The target was a TetR family transcriptional regulator from Actinomycetes.

Target sequence: MTEEAPGPLVWTLPEPPGRPTTSLSRAGIVRAALAIADTEGAQALTMRRVATAVGASTPMSLYRYVGSKDGLVDLLIDAVYGEIPVPATPSAHWRAGLERLSLDTWAVIRRHLWFGQLWHTRPPVGPNALRYFDFRFALLEPLGRTADELSLLTGAVDGHLFGAALQLAEEQRMRTRVGLLTDEELHAAARPVVEPMLADGRYPAFARWFRGRTGSGPDDPVAWTLACLLDGLTDRLGLPS

Starting minibinder sequence: SEELERALLADIAQAVQAVRAVAQDFPDEGDEGTEEGDRMIDEFREFAAGLARNRFRKKGVDVPVETLEKIIAALLN

Backbone model:
């Protein structure tokens, strides 16, 4: 059970009545903030920027709805959880169910790469997040494992998905900063440094790997590595297939 | 009773923390030390006092919002 609300969490703030002639409602504010984060990144998100986007004359109007920037972030995190398809009832096949939920989660993360940066910075206690976690634990309950064992399983899955998200987001940021948006552009820029090093003979294993790359591999690498992760966890925890 | 008094003090503390949460955004928003920032704090303090009054009334206690606003302002120091 979560503790009593500790004051400034947005979940204890009553929503004022919405105004039909503007986007001034909690939902409208969240929608505008999502658009800013998706197009410009989470670093562009300010109360003033959002106030402008919803047509509010001052940021004070927003504070009545969200309480603070942190409250806005709480609502954004929960809105992203709300995009993840969560079935009404868990499948009897725990592993297929977990794989589907996890890949649906990954698809949503890819639409909002800033979410990987914010995921662990706020307690995810909104209604959409709790519905997601409750479903996932209900899916796993028939396994008869302890809460600590289930935490290992779900923590490993989350670490995999959000680690991949952070890696992808940082790679995209690097490529944008240096102006090398395609693999071809990046390789051409690196060639004058890398090719002499490969011919040097000091790095023979790297050179063989580098020269042997064909671009062949699974169509969805995150799905493939998730299956590998679950194979190992299933073996180590003694879970049924 | 002591339980009621403790609950009412918690409602006031929640209002104080809500005002502090708004002020914590101000350095990054450029509102710290400005007339606009001061007005925003005054307006939000009145709003927070209204929320606290609603919680008081649900507990059978009716205190004017102006009194709660003064209490909240004093505790922000």
């Amino acid at each position: 059970m979560t503790e009593e609300a500790p004051g400034p969490l947005v979940w204890t703030l009553p929503e004022p009545p919405g105004r039909p002639t503007t986007s001034l409602s909690r939902a409208g504010i969240v929608r505008a903030a999502l658009a800013i984060a998706d197009t410009e990144g989470a670093q562009a998100l300010t109360m003033r920027r959002v106030a402008t986007a919803v047509g509010a004359s001052t940021p004070m109007s927003l504070y009545r709805y969200v309480g603070s920037k942190d409250g806005l972030v709480d609502l954004l995190i929960d809105a992203v959880y709300g995009e993840i398809p969560v079935p009404a009832t868990p499948s009897a096949h725990w592993r297929a169910g977990l794989e589907r939920l996890s890949l649906d989660t990954w698809a949503v993360i890819r639409r909002h790469l800033w979410f990987g940066q914010l995921w662990h910075t706020r307690p995810p206690v909104g209604p959409n997040a709790l519905r997601y976690f409750d479903f996932r634990f209900a899916l796993l309950e028939p396994l008869g494992r302890t809460a600590d064992e289930l935490s290992l399983l779900t923590g490993a899955v989350d670490g995999h998905l959000f680690g991949a998200a952070l890696q992808l987001a940082e790679e995209q940021r690097m490529r944008t900063r240096v102006g090398l948006l395609t693999d071809e552009e990046l390789h051409a820029a690196a060639r004058p440094v890398v090719e002499p090093m490969l011919a040097d003979g000091r790095y023979p294993a790297f050179a063989r790997w580098f020269r042997g790359r064909t671009g062949s591999g699974p169509d969805d690498p995150v799905a493939w590595t998730l299956a590998c992760l679950l194979d190992g966890l299933t073996d180590r925890l003694g879970l049924p297939s | 009773s002591e339980e009621l008094e403790r609950a009412l003090l918690a409602d006031i503390a929640q209002a104080v923390q809500a005002v502090r949460a708004v002020a914590q955004d101000f350095p990054d928003e450029g509102d710290e030390g400005t007339e606009e920032g001061d007005r925003m704090i005054d307006e939000f303090r009145e709003f927070a006092a209204g929320l606290a009054r609603n919680r008081f009334r649900k507990k059978g206690v009716d205190v004017p919002v102006e009194t709660l606003e003064k209490i909240i302002a004093a505790l922000l120091n």

All structures and effects on binding described here were computed predictions, not measurements.

## Variant 1: A18Q, F44W, F47D

In the starting binder, A18 on helix 1 grazed target G67. On helix 2, F44 packed against target M60 and Y63, and F47 against target R64. With A18Q, F44W and F47D together, predicted affinity was far lower, and the binder could not be placed reliably. Tryptophan may have been too bulky, or aspartate a poor replacement for a ring lying against arginine, but the effects could not be separated. The starting binder remained the parent sequence.

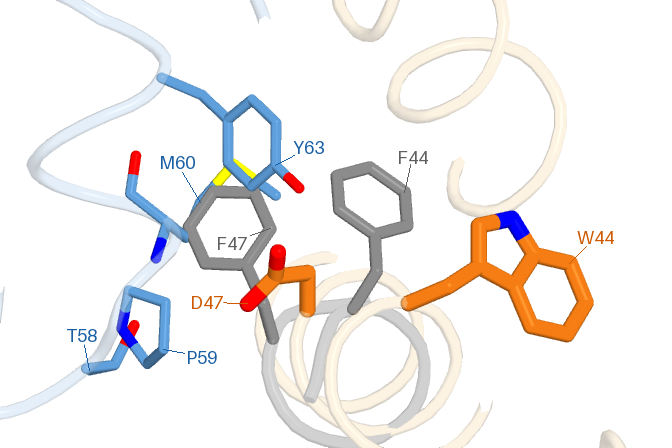
Binder substitutions F47D and F44W near target T58, P59, M60 and Y63, with the old binder laid onto the new pose (old side chains gray, new ones orange, target residues blue). Each close-up shows one of several predicted models, with close polar atoms joined by dashes; a bond that most other predictions lack is treated as absent in the text.

## Variant 2: A18L, D25K, F47A

A18L and F47A revisited the positions beside target G67 and R64. D25K reversed the charge of a helix 1 aspartate that hydrogen-bonded to target Y63 and the K69 backbone and also touched target S68. Predicted affinity fell sharply, and no dependable bound arrangement emerged. Lysine cannot accept hydrogen bonds as aspartate does, making D25K a plausible cause, although removing the F47 ring may also have mattered.

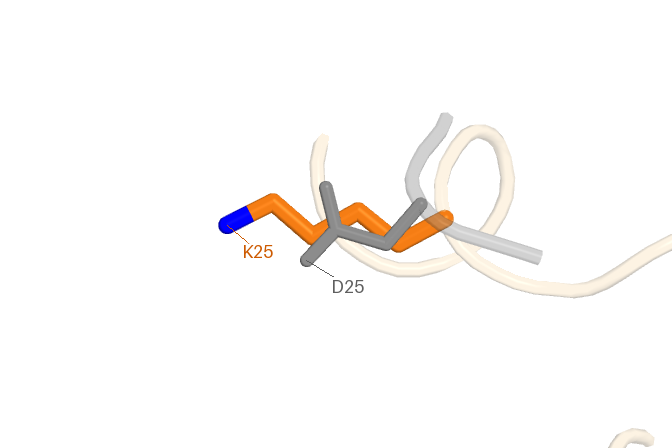
Binder substitution D25K, with the old binder laid onto the new pose and no target residue near enough to draw.

## Variant 3: D31E, E36L, F44L

Binder D31, in a loop, and E36, on helix 2, both formed salt bridges with target R48. D31E and E36L were combined with F44L, at the contact with target M60 and Y63. The result was a much lower predicted affinity. The model left the binding geometry uncertain, so the loss of a negative charge and of an aromatic ring were only candidate explanations.

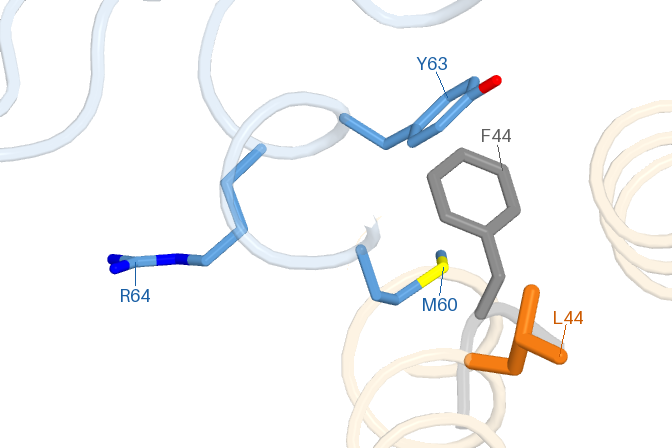
Binder substitution F44L with target M60, Y63 and R64.

## Variant 4: E36V, M40A, F44P

E36V, M40A and F44P all lay on helix 2, where E36 paired with target R48, and M40 and F44 rested on target M60 and Y63. Predicted affinity was far below that of the parent sequence, with no trustworthy model of the complex. The substitutions removed a charge and much hydrophobic surface. Proline, which lacks a backbone amide hydrogen, may also have disrupted the helix.

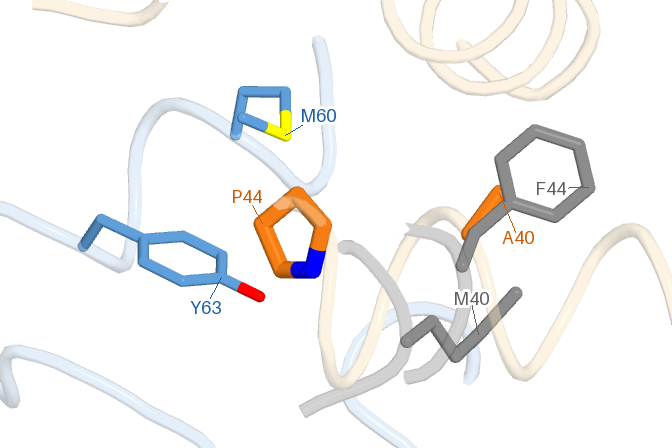
Binder substitutions F44P and M40A with target M60 and Y63, the old binder overlaid on the new pose.

## Variant 5: F44Y

The single substitution F44Y added a hydroxyl to the helix 2 ring that sat against target M60 and Y63. Predicted affinity was higher, and this variant became the parent sequence. Y44 kept the same partners, while binder M40 lost its contact with target Y63. Tyrosine evidently preserved the aromatic packing, but no new hydrogen bond appeared, and the contacts did not explain the gain.

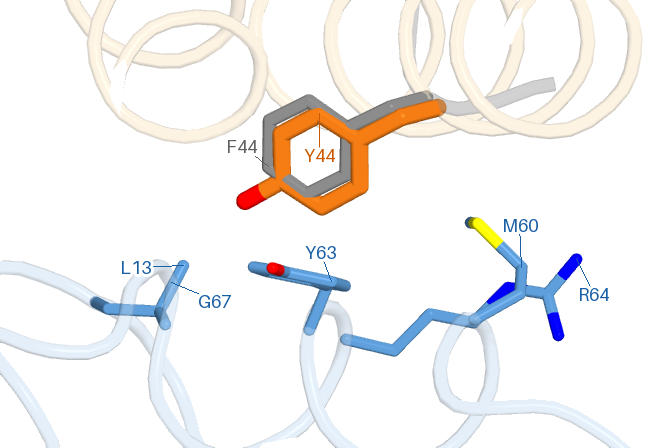
Binder substitution F44Y with target L13, M60, Y63, R64 and G67.

## Variant 6: A21I, Q24Y, E43G

On helix 1, A21 lightly touched target G7, P8 and S68, and Q24 hydrogen-bonded to target E4. On helix 2, E43 lay against target M60. Introducing A21I, Q24Y and E43G lowered predicted affinity greatly and left the binder's placement unresolved. Isoleucine may have crowded a space suited to alanine, tyrosine may have lost the hydrogen bond, and glycine tends to destabilize helices.

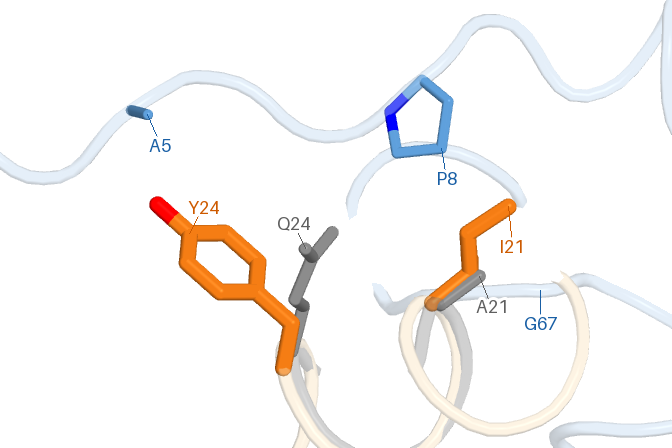
Binder substitutions Q24Y and A21I with target A5, P8 and G67, the old binder overlaid on the new pose.

## Variant 7: A18I, Q24N, F47Y

A18I enlarged a residue that now brushed target P8, Q24N shortened the partner of target E4, and F47Y modified the ring on target R64. This variant had a far lower predicted affinity.

Several contacts were nevertheless gained. I18 packed on target L13, and binder Y47, Y44 and R55 hydrogen-bonded to the backbones of target R64, Y63 and T12, respectively. N24 lost the bond to target E4, and binder M40 exchanged target P59 for Y63. These changes did not readily explain so large a drop, a reminder that added contacts need not improve a prediction.

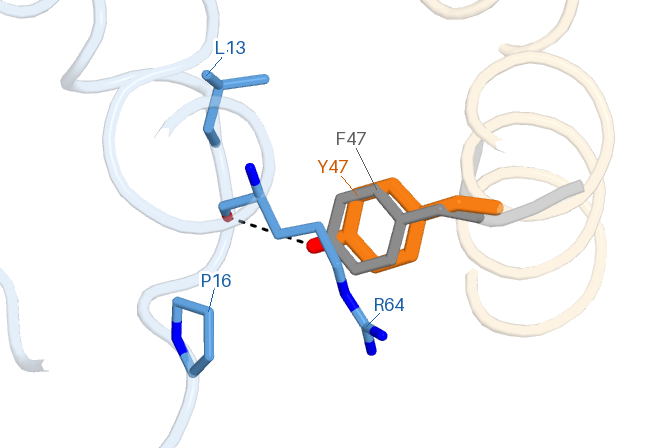
Binder substitution F47Y with target L13, P16 and R64.

## Variant 8: Q14N

Q14N removed a methylene from the helix 1 glutamine that hydrogen-bonded to target T12. Predicted affinity was essentially unchanged, and the parent sequence kept Q14. The shorter amide lost that bond and only skimmed target A5, P6 and G7, suggesting that the bond had contributed little.

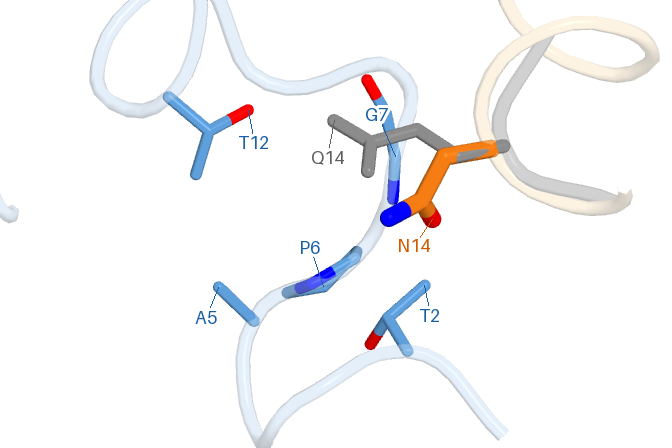
Binder substitution Q14N with target T2, A5, P6, G7 and T12.

## Variant 9: D31E

D31E, now made alone, lengthened the loop residue paired with target R48 while keeping its charge. Predicted affinity came out lower. E31 still formed the salt bridge, but binder E36 lost its own bridge to that arginine, and binder M40 regained contact with target Y63. The longer side chain may have disturbed the arrangement of acidic groups around target R48.

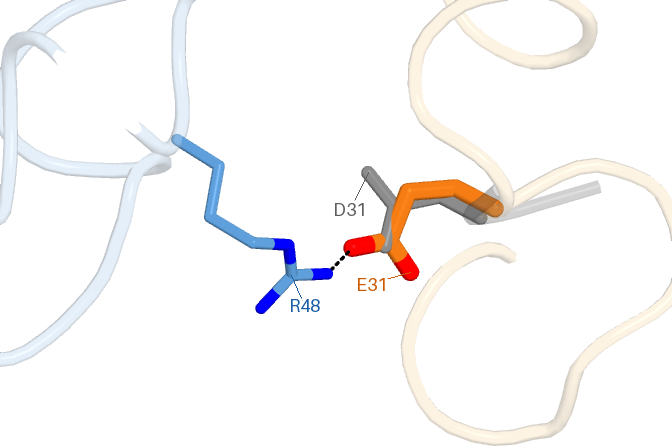
Binder substitution D31E with target R48.

## Variant 10: A18R, P27K

A18R and P27K placed positive charges on helix 1, where A18 had only brushed target P8 and P27 had no persistent target contact. Predicted affinity rose, and both substitutions entered the parent sequence.

R18 hydrogen-bonded to the backbone of target T12 and packed on target L13, whereas K27 merely grazed target T2. Binder F26 gained contact with target Y63, while binder Q14, E36 and E43 lost their respective hydrogen bond, salt bridge and packing with target T12, R48 and M60. Arginine's long stem and hydrogen-bonding tip plausibly suited this site, but replacing proline may also have helped the helix.

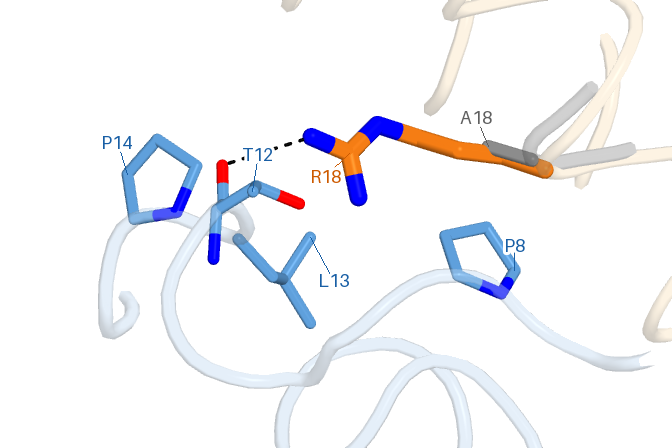
Binder substitution A18R with target P8, T12, L13 and P14.

## Variant 11: K27E, E43D, L51F

K27E and E43D altered marginal contacts, the first with target T2 and the second with target M60 and R64. L51F enlarged the helix 2 residue resting on target P14. Together they gave a much lower predicted affinity. E27 had no lasting contact, D43 and F51 kept the same neighbors, and binder Q24 gained a hydrogen bond to target E4. Such modest shifts left the decline unexplained.

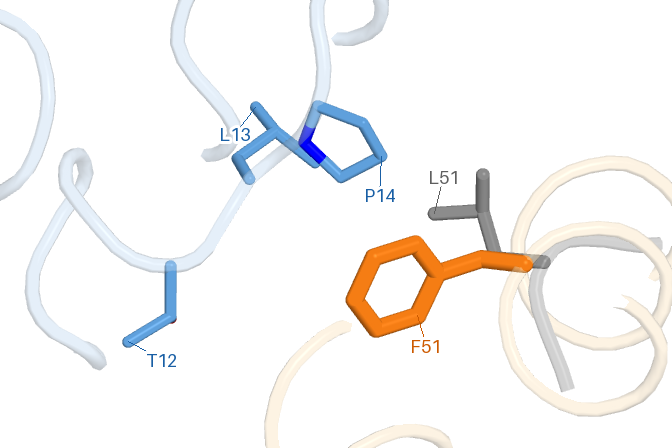
Binder substitution L51F with target T12, L13 and P14.

## Variant 12: E29A, D31W, F47W

Binder E29, on helix 1, packed on target T46, hydrogen-bonded to the target M47 backbone and, like D31, formed a salt bridge with target R48. E29A and D31W were made along with F47W, at the ring on target R64. Predicted affinity dropped steeply.

A29 no longer engaged the target, W31 lay against target R48, and W47 touched target L13 and R64. Binder A21 gained packing on target P8, and D25 lost it on target S68. The added nonpolar contacts probably could not replace the acidic groups.

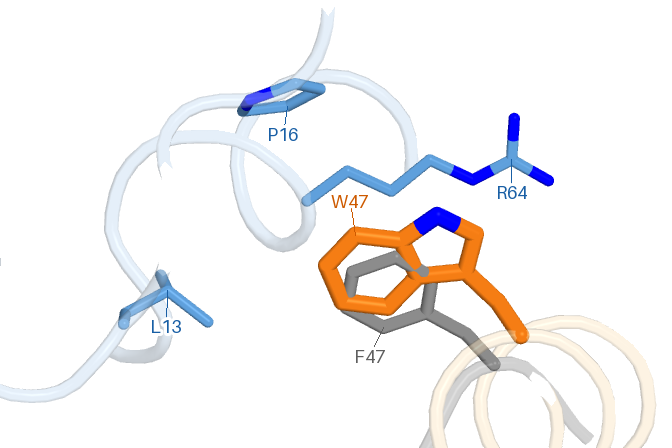
Binder substitution F47W with target L13, P16 and R64.

## Variant 13: E29S, E43N, F47L

E29S shortened the glutamate that engaged target T46, M47 and R48. It came with E43N, at a faint contact with target M60 and R64, and F47L, at the ring against target R64. Predicted affinity was far lower, and the complex could not be modelled with confidence. Serine lacks glutamate's reach and charge, and leucine lacks phenylalanine's flat face, so either could have contributed.

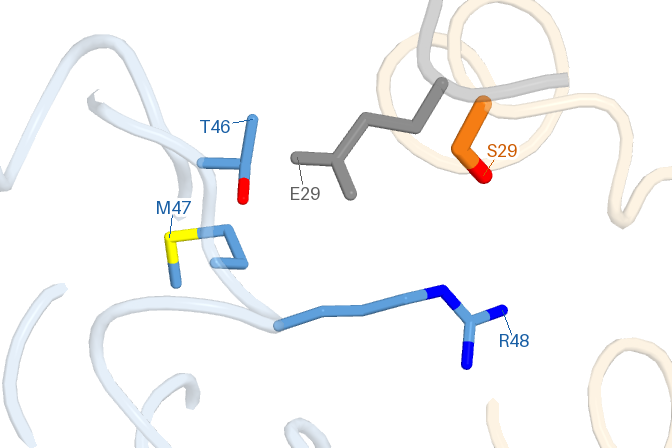
Binder substitution E29S with target T46, M47 and R48.

## Variant 14: E29W, D31Q

E29W and D31Q neutralized the binder's salt-bridge partners for target R48, of which E29 also contacted target T46 and M47. A large decrease in predicted affinity followed. W29 lay against target P59 and Y63 instead, Q31 scarcely reached target R48, and binder D25 lost its packing on target K69. The likely cost was leaving the target M47 backbone and R48 without a carboxylate partner.

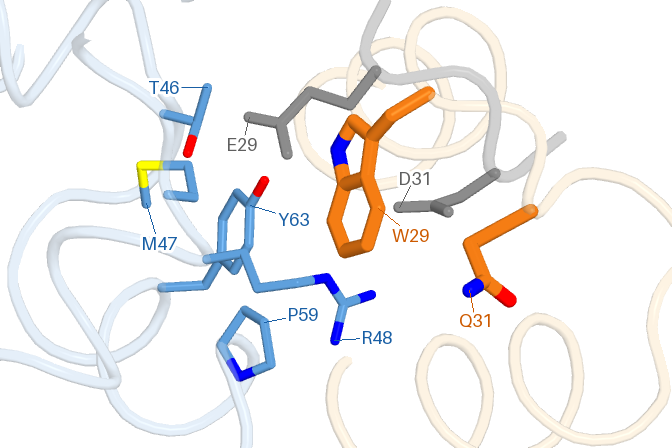
Binder substitutions E29W and D31Q with target T46, M47, R48, P59 and Y63.

## Variant 15: D31Q

D31Q alone removed the loop charge that paired with target R48. Predicted affinity stayed about level, and the parent sequence retained D31. Q31 made only slight contact with the arginine, and binder E29 lost its packing on target T46. The D31 salt bridge therefore seemed dispensable while E29 was present, which pointed to E29W, alone or in combination, as the problem in variant 14.

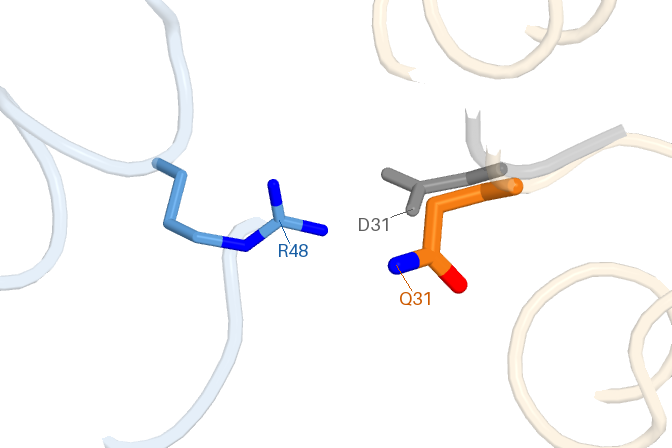
Binder substitution D31Q with target R48.

## Variant 16: F26I, R39Q, Y44F

F26I replaced a helix 1 ring on target Y63, R39Q neutralized a helix 2 residue with no stable target contact, and Y44F restored the original ring against target M60 and Y63. Predicted affinity was higher, and all three substitutions passed into the parent sequence.

Neither I26 nor Q39 held a target contact, and F44 packed on the same residues as Y44. However, binder E36 recovered its salt bridge with target R48, and E43 its packing on target M60. Removing the nearby positive charge of R39 may have freed E36, although no substitution was isolated. Since F44Y alone had helped earlier, this result did not establish phenylalanine as the better ring.

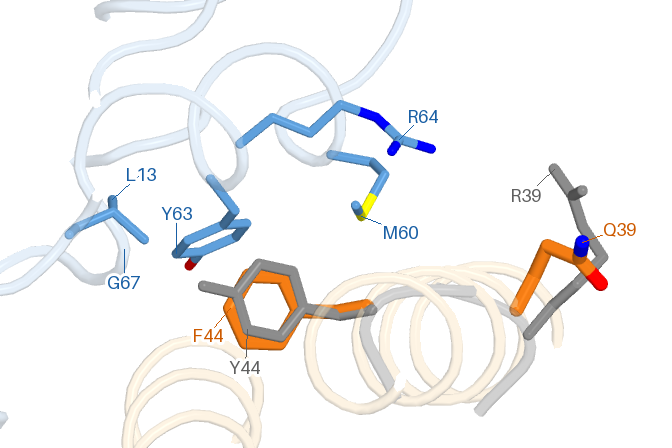
Binder substitutions Y44F and R39Q with target L13, M60, Y63, R64 and G67.

## Variant 17: Q14E, E29D, E36V

In this parent sequence, Q14 lightly touched target T12, E29 packed on target T46 and M47 and hydrogen-bonded to the M47 and R48 backbone, and E36 paired with target R48. With Q14E, E29D and E36V, predicted affinity was much lower.

E14 hydrogen-bonded to target T12 and, like binder Q17, packed on target P8. But D29 only grazed target R48, and V36 lost contact. Aspartate seemed too short to reach the target backbone, though the missing E36 salt bridge could have shared the blame.

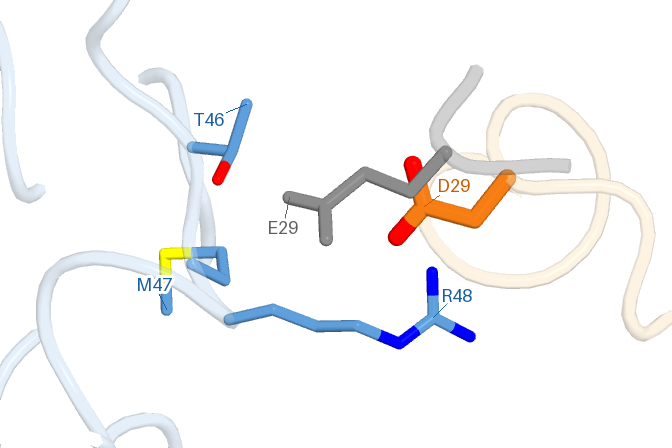
Binder substitution E29D with target T46, M47 and R48.

## The final design and what the predictions favored

Variant 16 was the best overall, with a confidently modelled interface and far higher predicted affinity than the starting binder. It carried A18R, F26I, P27K and R39Q, and position 44 had returned to phenylalanine.

Final sequence: SEELERALLADIAQAVQRVRAVAQDIKDEGDEGTEEGDQMIDEFREFAAGLARNRFRKKGVDVPVETLEKIIAALLN

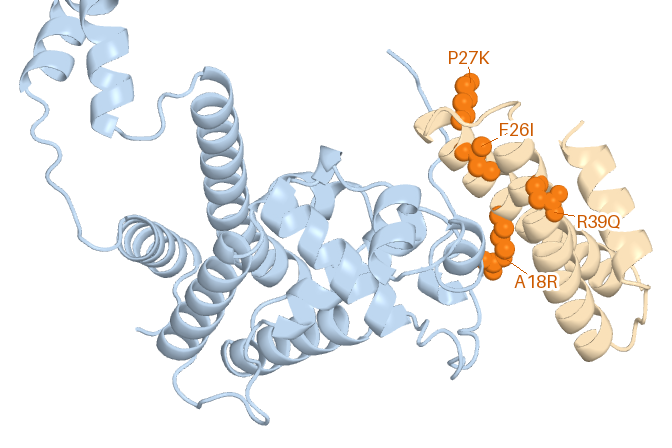
The whole final complex, with the target pale blue, the binder pale orange and side chains that differ from the start shown as orange spheres.

The predictions favored acidic binder residues around target R48. Glutamate at position 29 had the reach to hydrogen-bond to the target backbone, and every variant replacing it fared far worse, although each carried other substitutions. Binder E36 and D31 supplied salt bridges, with position 31 tolerating glutamine but faring worse with glutamate. Binder D25 provided another polar anchor, at target Y63 and K69.

They also favored hydrophobic packing: binder V22 on target Y63, M40 on target P59 and M60, phenylalanine or tyrosine at 44 on target M60 and Y63, F47 on target R64, and L51 on target P14. Arginine at binder position 18, introduced together with P27K, reached target T12 and L13.

The changes to avoid, judged mostly from combined substitutions, were shortening or neutralizing binder E29, reversing the charge of D25, making E36 hydrophobic, replacing F47, and putting tryptophan, leucine or proline at position 44.